# Fitting a minibinder to a strand edge and a helix

The target, an N-acetyltransferase family protein, poses a mixed chemical problem. The site includes the edge of a β-strand, whose backbone offers hydrogen bonds, and a neighbouring helix where nonpolar side chains lie among lysines and glutamates. A binder has to displace water from this surface while accommodating charged groups that water already solvates well.

Target sequence: MKIRPMTSADWPAVAQIYLEGIETGFATFEKQVPSYEDWNKAHTSNCRLVAQEGNSVMGWAALSPVSGRCVYGGVAEVSVYVSKEHWGKKVGSKLLFALIESSEEEGFWTLQSGIFPENEASVKIHLQCGFRQIGFRERIGKLDGEWKDNLIFERRSSRVGAN

Starting minibinder, 67 residues: QGIYYMSFRAGDNDPYEWYFFDAADDEAEIEEQAEAALEDFLAQVSLPRARAEARRIYRQFIRELRQ

Predicted starting complex, target first:
């Protein structure tokens, strides 16, 4: 399995995998896949990864800014999505591991994730990668007529901004 | 749960690529996959410094894998 930078040519596969995540009902509050243009604007220009085997894209990971303020410039939110066909192959944990390393190389000192409590696989992967739960948002958003709780996970780099 | 990987880049200003290997019981299979990963990377990179660095990373990976 190879993890590499995403290119615009990957968008069809990325969009399909994103749709699969939306369809689970427990991965995101998003109801539809955005256009590539909107997705591209919402994510950092660096730290965009795809996992592949042969010519098959298995999953993707990316960062989005948490604030426009410079004092928070090294803080980003994580997205990790794995194709349902490739669940149970540790693709998500490898993507998150590579995303963390990519983020530290690019100067990010803190990563955050919002995770639905029922997304137990994502919770496990984040804990294994050194995230800790820093909060619980009770009934913070409504999805398909149902109020959803959200867990907040955070990882502080021990390398970037260590002093 | 051992994560076996190498990471390479085509130049100092290029992003990294990661090659992950199965944590199989057989060291020889991991070595074969690592050699194949090096060959895959070298097939796409012409810069002599980047190629030399990839080979150094591979040699270090093999040494560490063997203990």
């Amino acid at each position: 399995m190879k993890i590499r930078p995403m290119t615009s040519a990957d968008w069809p596969a990325v969009a399909q995998i994103y749709l699969e995540g939306i369809e689970t009902g427990f991965a995101t509050f998003e109801k539809q896949v955005p256009s590539y243009e909107d997705w591209n604007k919402a994510h950092t220009s660096n730290c965009r990864l795809v996992a592949q085997e042969g010519n098959s894209v298995m999953g993707w990971a990316a960062l989005s800014p948490v604030s426009g303020r410079c004092v928070y410039g090294g803080v980003a939110e994580v997205s990790v999505y794995v194709s349902k066909e490739h669940w149970g192959k540790k693709v998500g944990s490898k993507l998150l591991f590579a995303l963390i390393e990519s983020s530290e190389e690019e100067g990010f000192w803190t990563l955050q994730s919002g995770i639905f409590p029922e997304n137990e696989a994502s919770v496990k992967i984040h804990l294994q990668c050194g995230f800790r739960q820093i909060g619980f948002r009770e009934r913070i958003g409504k999805l398909d007529g149902e109020w959803k709780d959200n867990l907040i996970f955070e990882r502080r780099s021990s390398r970037v901004g260590a002093n | 749960q051992g994560i076996y990987y190498m990471s390479f880049r085509a130049g100092d200003n290029d992003p990294y690529e990661w090659y992950f290997f199965d944590a199989a019981d057989d060291e020889a299979e991991i070595e074969e996959q690592a050699e194949a990963a090096l060959e895959d990377f070298l097939a796409q990179v012409s810069l002599p410094r980047a190629r030399a660095e990839a080979r150094r990373i591979y040699r270090q990976f093999i040494r560490e894998l063997r203990q």

Every structure and outcome here is computed, and none has been measured at the bench.

At the start, the binder's second strand pairs with the target's edge strand through backbone hydrogen bonds, from binder Trp18 to target Ile3 and from binder Phe20 to target Met1. Each variant makes one swap in the incumbent, the best design so far, and is compared with it. Swaps always name binder residues.

## 1. Glu17Ile

Glu17, on the binder's second strand, forms a salt bridge with target Lys2 and rests against target Arg4. Swapping it for isoleucine is predicted to boost binding, and this variant becomes the incumbent.

Ile17 lies against both basic residues, while binder Trp18 loses touch with target Leu49 and Ser102. Lysine and arginine carry their charges on hydrocarbon stems, which can make good partners for a nonpolar side chain. That packing, along with isoleucine's preference for strands, may outweigh the lost salt bridge.

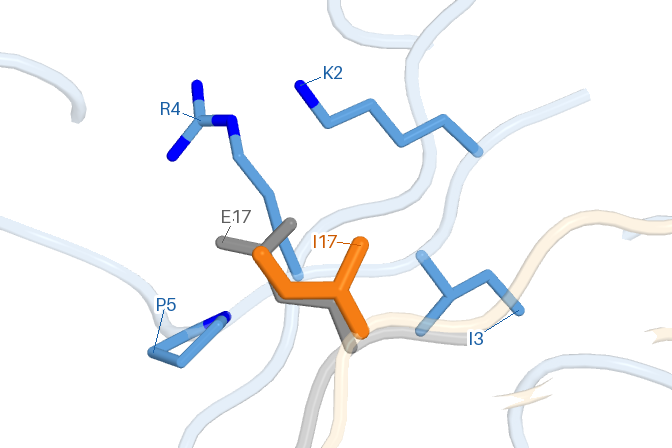
Glu17Ile, with the old side chain in gray, the new one in orange, and target Lys2, Ile3, Arg4 and Pro5 in blue. Throughout, dashed lines are the polar contacts of just the one model drawn; the discussion ignores those that don't recur across predictions.

## 2. Asp40Lys

Asp40 reaches from the binder's first helix to form a salt bridge with target Lys2. With lysine in its place, the modelled interaction gets weaker, so Asp40 stays.

Lys40 finds no lasting partner on the target. The reversal probably costs an attraction and brings positive charge toward a strand that is already basic.

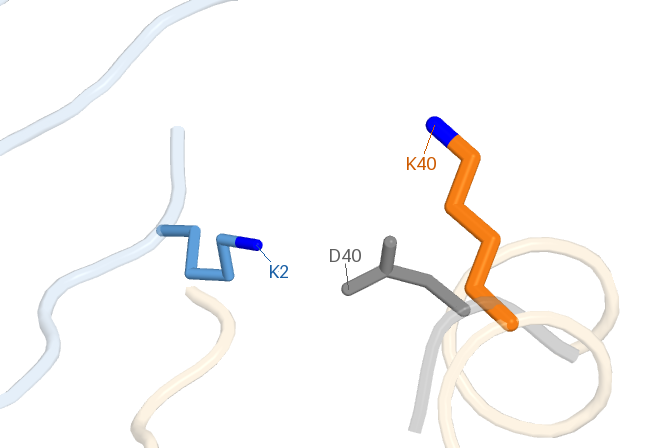
Asp40Lys beside target Lys2.

## 3. Tyr19Asn

Tyr19, on the binder's second strand, leans against target Lys2. Asparagine here is predicted to diminish binding, and the swap is dropped.

The shorter side chain only grazes target Met1 and Lys2. A broad aromatic ring likely gives the lysine stem a resting surface that a small polar group cannot supply.

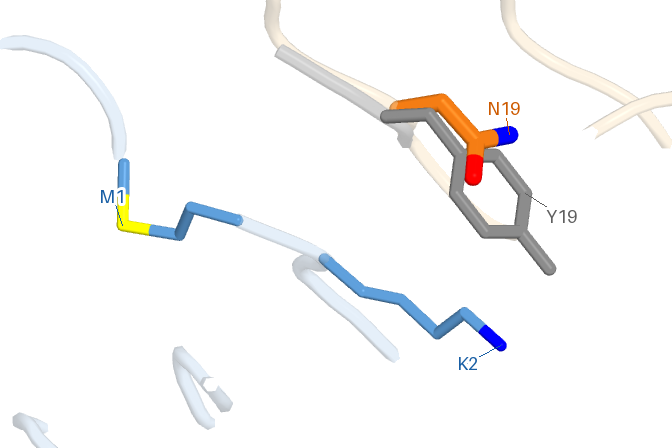
Tyr19Asn with target Met1 and Lys2.

## 4. Arg9Leu

From a binder loop, Arg9 makes a salt bridge to Glu105 on the target helix. Replacing it with leucine weakens the modelled interaction, and the incumbent keeps its arginine.

Leu9 has no consistent contact with the target. Shorter and uncharged, it presumably offers nothing to replace the pairing with the carboxylate.

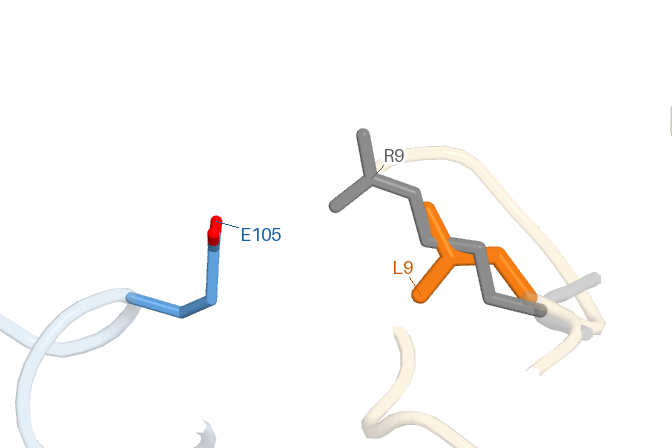
Arg9Leu and target Glu105.

## 5. Phe20Trp

Besides its backbone bond to target Met1, Phe20 on the binder's second strand sets its ring among target Ile3, Lys94 and Phe97. Predicted binding diminishes with tryptophan, so phenylalanine remains.

Trp20 keeps the same partners, while binder Tyr16 loses contact with target Glu105. These contacts do not clearly explain the result, though the larger ring may fit the space less comfortably.

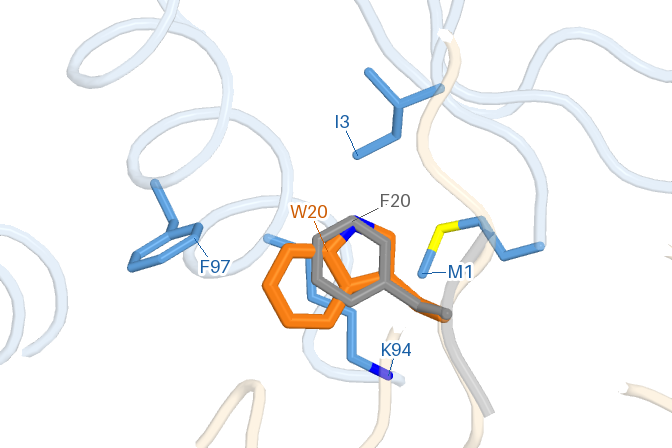
Phe20Trp among target Met1, Ile3, Lys94 and Phe97.

## 6. Asp40Glu

This swap adds a methylene group to the binder's helical Asp40, the salt-bridge partner of target Lys2. The modelled interaction is about as strong as before, and Asp40 is retained.

Glu40 makes the same bridge. Taken with the lysine variant, this suggests that charge matters more here than exact reach.

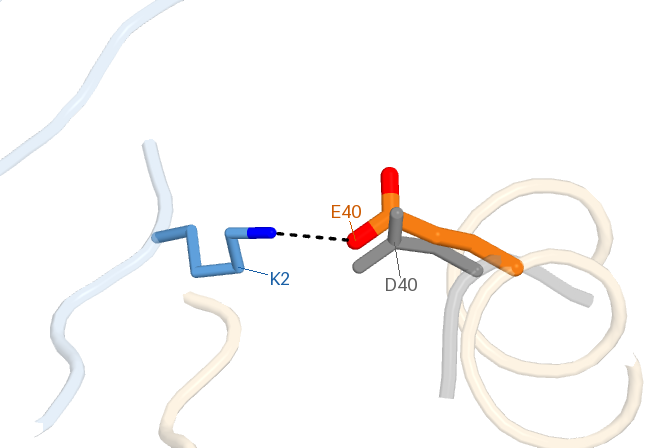
Asp40Glu next to target Lys2.

## 7. Phe20Tyr

Tyrosine adds a hydroxyl to binder Phe20, whose ring meets target Ile3, Lys94 and Phe97. The swap is predicted to diminish binding sharply and is set aside.

No reliable bound arrangement emerges, so there are no new contacts to interpret. One possibility is that the hydroxyl would enter a snug, largely nonpolar space, giving up water without gaining a hydrogen-bond partner.

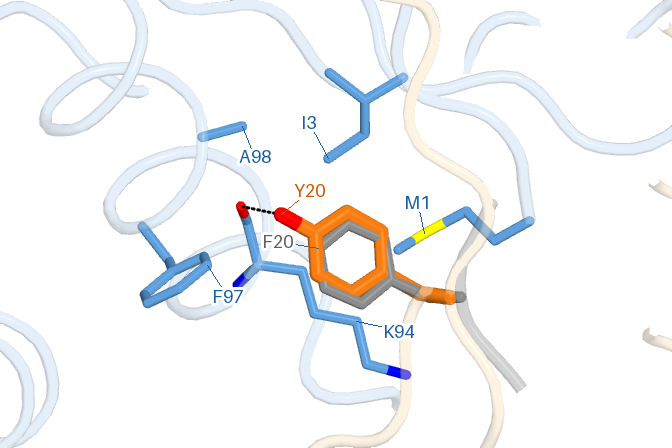
Phe20Tyr with target Met1, Ile3, Lys94, Phe97 and Ala98.

## 8. Ser7Lys

Ser7 sits on the binder's first strand and has no persistent contact with the target. When it becomes lysine, the modelled interaction gets much stronger. The new incumbent carries both Lys7 and Ile17.

Lys7 forms a salt bridge with Glu101 on the target helix. Its length and charge probably let it engage an acid beyond serine's reach, complementing the bridge from binder Arg9 to target Glu105 one helical turn away.

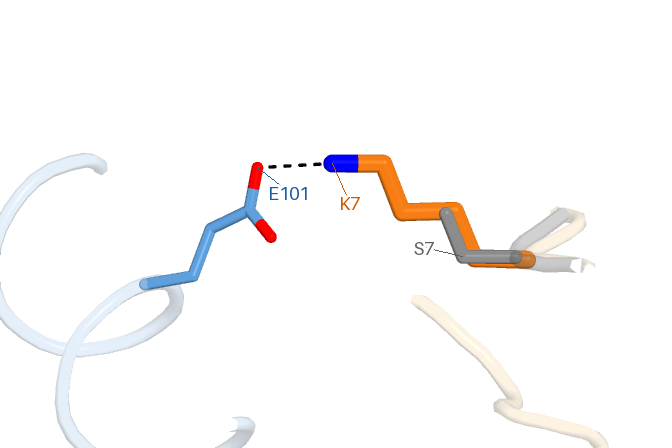
Ser7Lys alongside target Glu101.

## 9. Gln44Trp

Gln44, on the binder's first helix, only brushes target Lys2. Tryptophan leaves predicted binding essentially unchanged, and the incumbent stands.

Trp44 settles against no target residue. A large side chain apparently adds little when its position gives it nothing to cover.

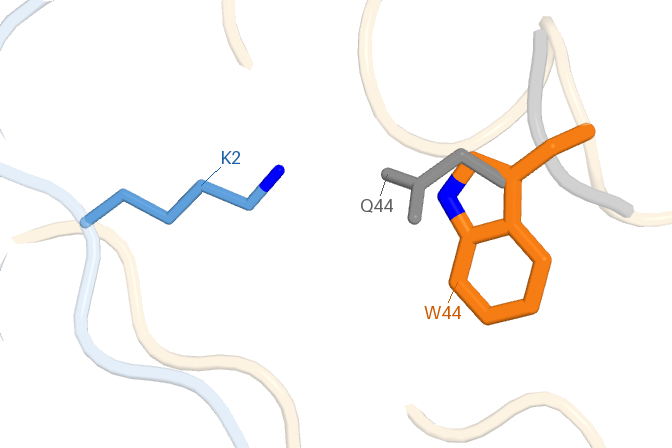
Gln44Trp shown with target Lys2.

## 10. Ile17Gln

The incumbent's Ile17 lies against target Lys2 and Arg4, across the paired strands. Glutamine makes the modelled interaction weaker, so isoleucine is kept.

Gln17 hydrogen-bonds to target Lys2 but gives up the packing against both residues. Like the original glutamate, it offers a polar interaction that must compete with water, and this seems worth less here than a branched, nonpolar side chain.

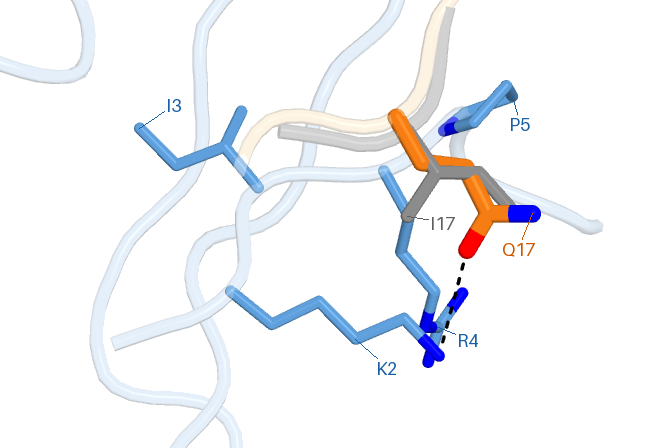
Ile17Gln opposite target Lys2, Ile3, Arg4 and Pro5.

## 11. Ile17Val

Valine trims a carbon from binder Ile17 where it meets target Lys2 and Arg4. Predicted binding holds roughly level, and Ile17 stays in the incumbent.

Val17 preserves both contacts, supporting the idea that β-branched hydrocarbons suit this strand position. Binder Tyr16 again parts from target Glu105, so that loss alone is unlikely to explain the Phe20Trp result.

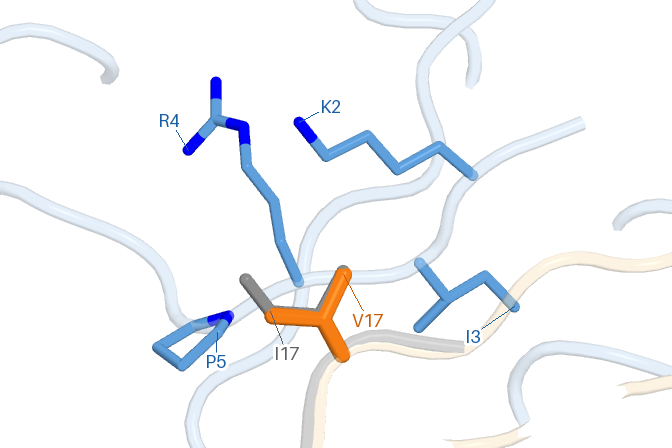
Ile17Val by target Lys2, Ile3, Arg4 and Pro5.

## 12. Tyr19Glu

Here an acid replaces the second-strand tyrosine that rests against target Lys2. The swap is predicted to diminish binding and is not carried forward.

Glu19 still touches that lysine but forms no salt bridge with it. Since asparagine also falls short, the position likely benefits from tyrosine's broad ring or its suitability for strands. Placing opposite charges near each other does not guarantee that they pair.

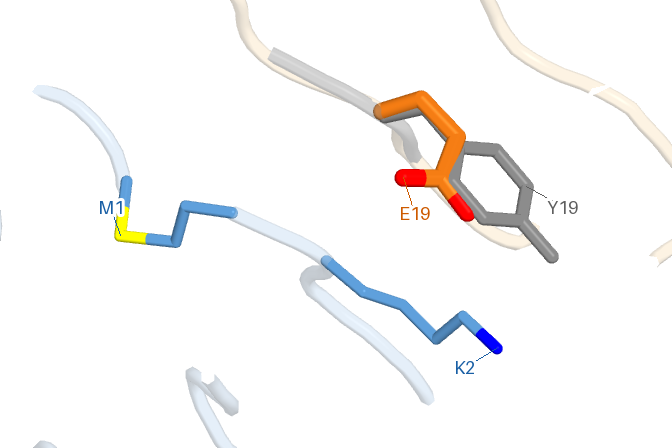
Tyr19Glu near target Met1 and Lys2.

## 13. Trp18Tyr

Trp18, on the binder's second strand, bonds to the backbone of target Ile3 and nestles against target Ile3, Phe97, Ala98 and Glu101. With tyrosine, the modelled interaction hardly changes, and Trp18 remains.

Tyr18 keeps the backbone bond, still touches target Ala98 and Glu101, and adds a hydrogen bond to that glutamate. Packing against target Ile3 and Phe97 is lost, as is the contact between binder Tyr16 and target Glu105. The new polar bond may compensate for the smaller ring.

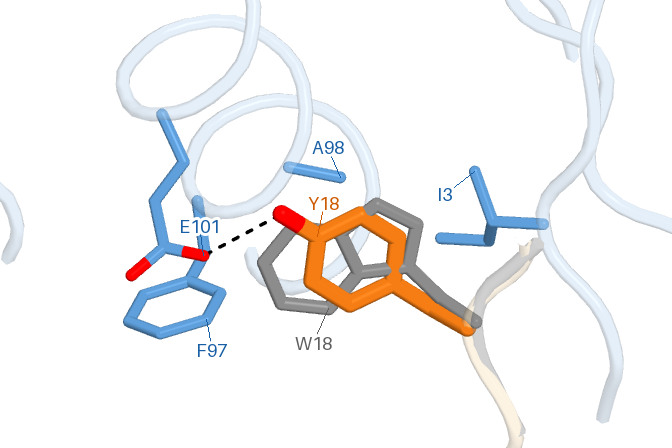
Trp18Tyr amid target Ile3, Phe97, Ala98 and Glu101.

## 14. Lys7Glu

This swap reverses the charge of Lys7, the first-strand residue bridging to target Glu101. The modelled interaction gets weaker, so the lysine is kept.

Glu7 puts a negative charge close to the target's acid. Nearby, binder Tyr5 and Trp18 gain hydrogen bonds to target Glu101, and Trp18 trades its packing against target Phe97 and Glu101 for contact with target Leu49. These adjustments apparently cannot make up for turning attraction into repulsion.

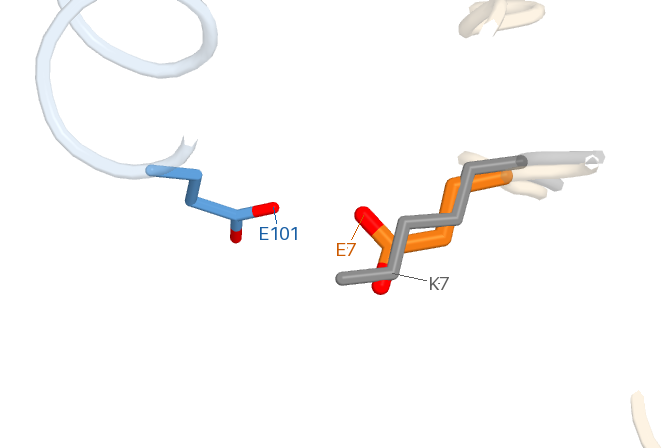
Lys7Glu beside target Glu101.

## 15. Ile3Trp

The binder's own Ile3, on its first strand, touches target Phe97. Tryptophan at this position is predicted to boost binding greatly, and Trp3 joins Lys7 and Ile17 in the incumbent.

Trp3 keeps the contact with target Phe97 and extends to target Lys90 and Lys94. Binder Gln1 also gains a backbone hydrogen bond to target Lys90. The likely advantage is that the indole, unlike the one tried at binder position 44, has an aromatic ring and lysine stems within reach to cover.

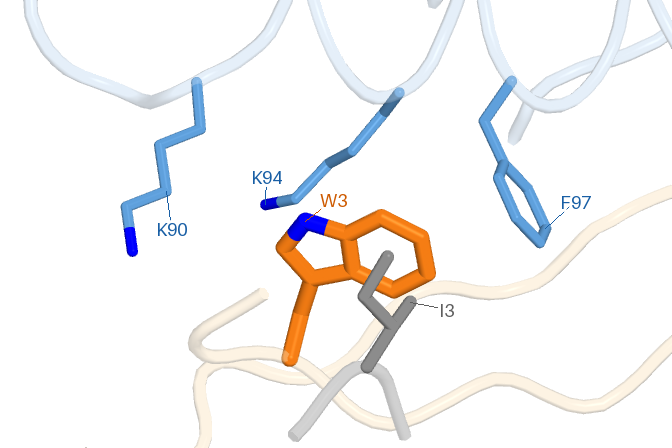
Binder Ile3Trp with target Lys90, Lys94 and Phe97.

## 16. Phe20Asn

A small amide replaces the ring that binder Phe20 places among target Ile3, Lys94 and Phe97. The modelled interaction becomes much weaker, and the incumbent is unchanged.

Asn20 retains the backbone bond to target Met1 and touches target Met1 and Lys94, but no longer reaches target Ile3 or Phe97. Binder Gln1 exchanges its bond to target Lys90 for contact with target Phe97, and binder Ile17 leaves target Arg4. Strand pairing alone seems insufficient here without a well-fitted nonpolar side chain.

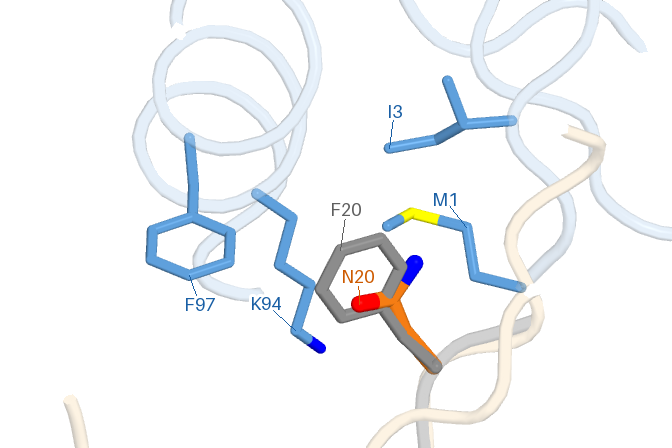
Phe20Asn facing target Met1, Ile3, Lys94 and Phe97.

## The resulting design and what the target wants

The best design combines Ile3Trp, Ser7Lys and Glu17Ile. It is predicted to bind much more strongly than the starting design, and its interface is modelled with confidence.

Final sequence: QGWYYMKFRAGDNDPYIWYFFDAADDEAEIEEQAEAALEDFLAQVSLPRARAEARRIYRQFIRELRQ

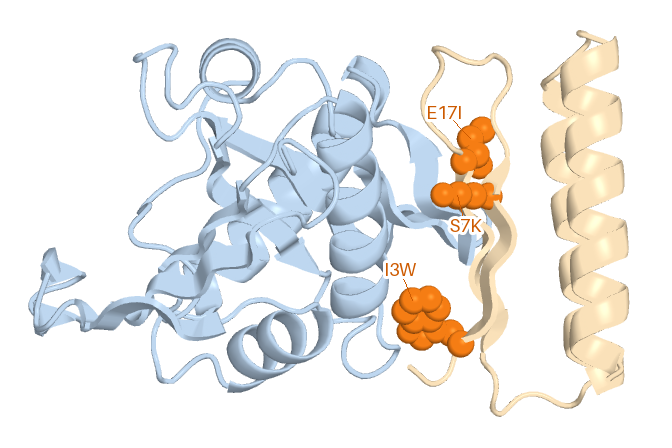
The final complex, with the target in pale blue, the binder in pale orange, and side chains that differ from the start as orange spheres.

The predictions favor a binder that pairs with the target's edge strand through positions 18 and 20 and lays aromatic rings against the adjacent helix. Binder position 20 is the most demanding of those tested, preferring phenylalanine to tryptophan and, by a wide margin, to tyrosine or asparagine. Position 18 accepts tryptophan or tyrosine, while tryptophan at position 3 extends coverage across target Lys90, Lys94 and Phe97.

Around that core, the predictions favor complementary charges: binder Lys7 for target Glu101, binder Arg9 for target Glu105, and either acid at binder position 40 for target Lys2. Along the target's basic strand they favor packing, with isoleucine or valine at binder position 17 and tyrosine at 19. The binder changes they argue against are reversing the charge at 7 or 40, removing it at 9, putting acids or amides at 17 or 19, and enlarging the ring or adding polarity at 20.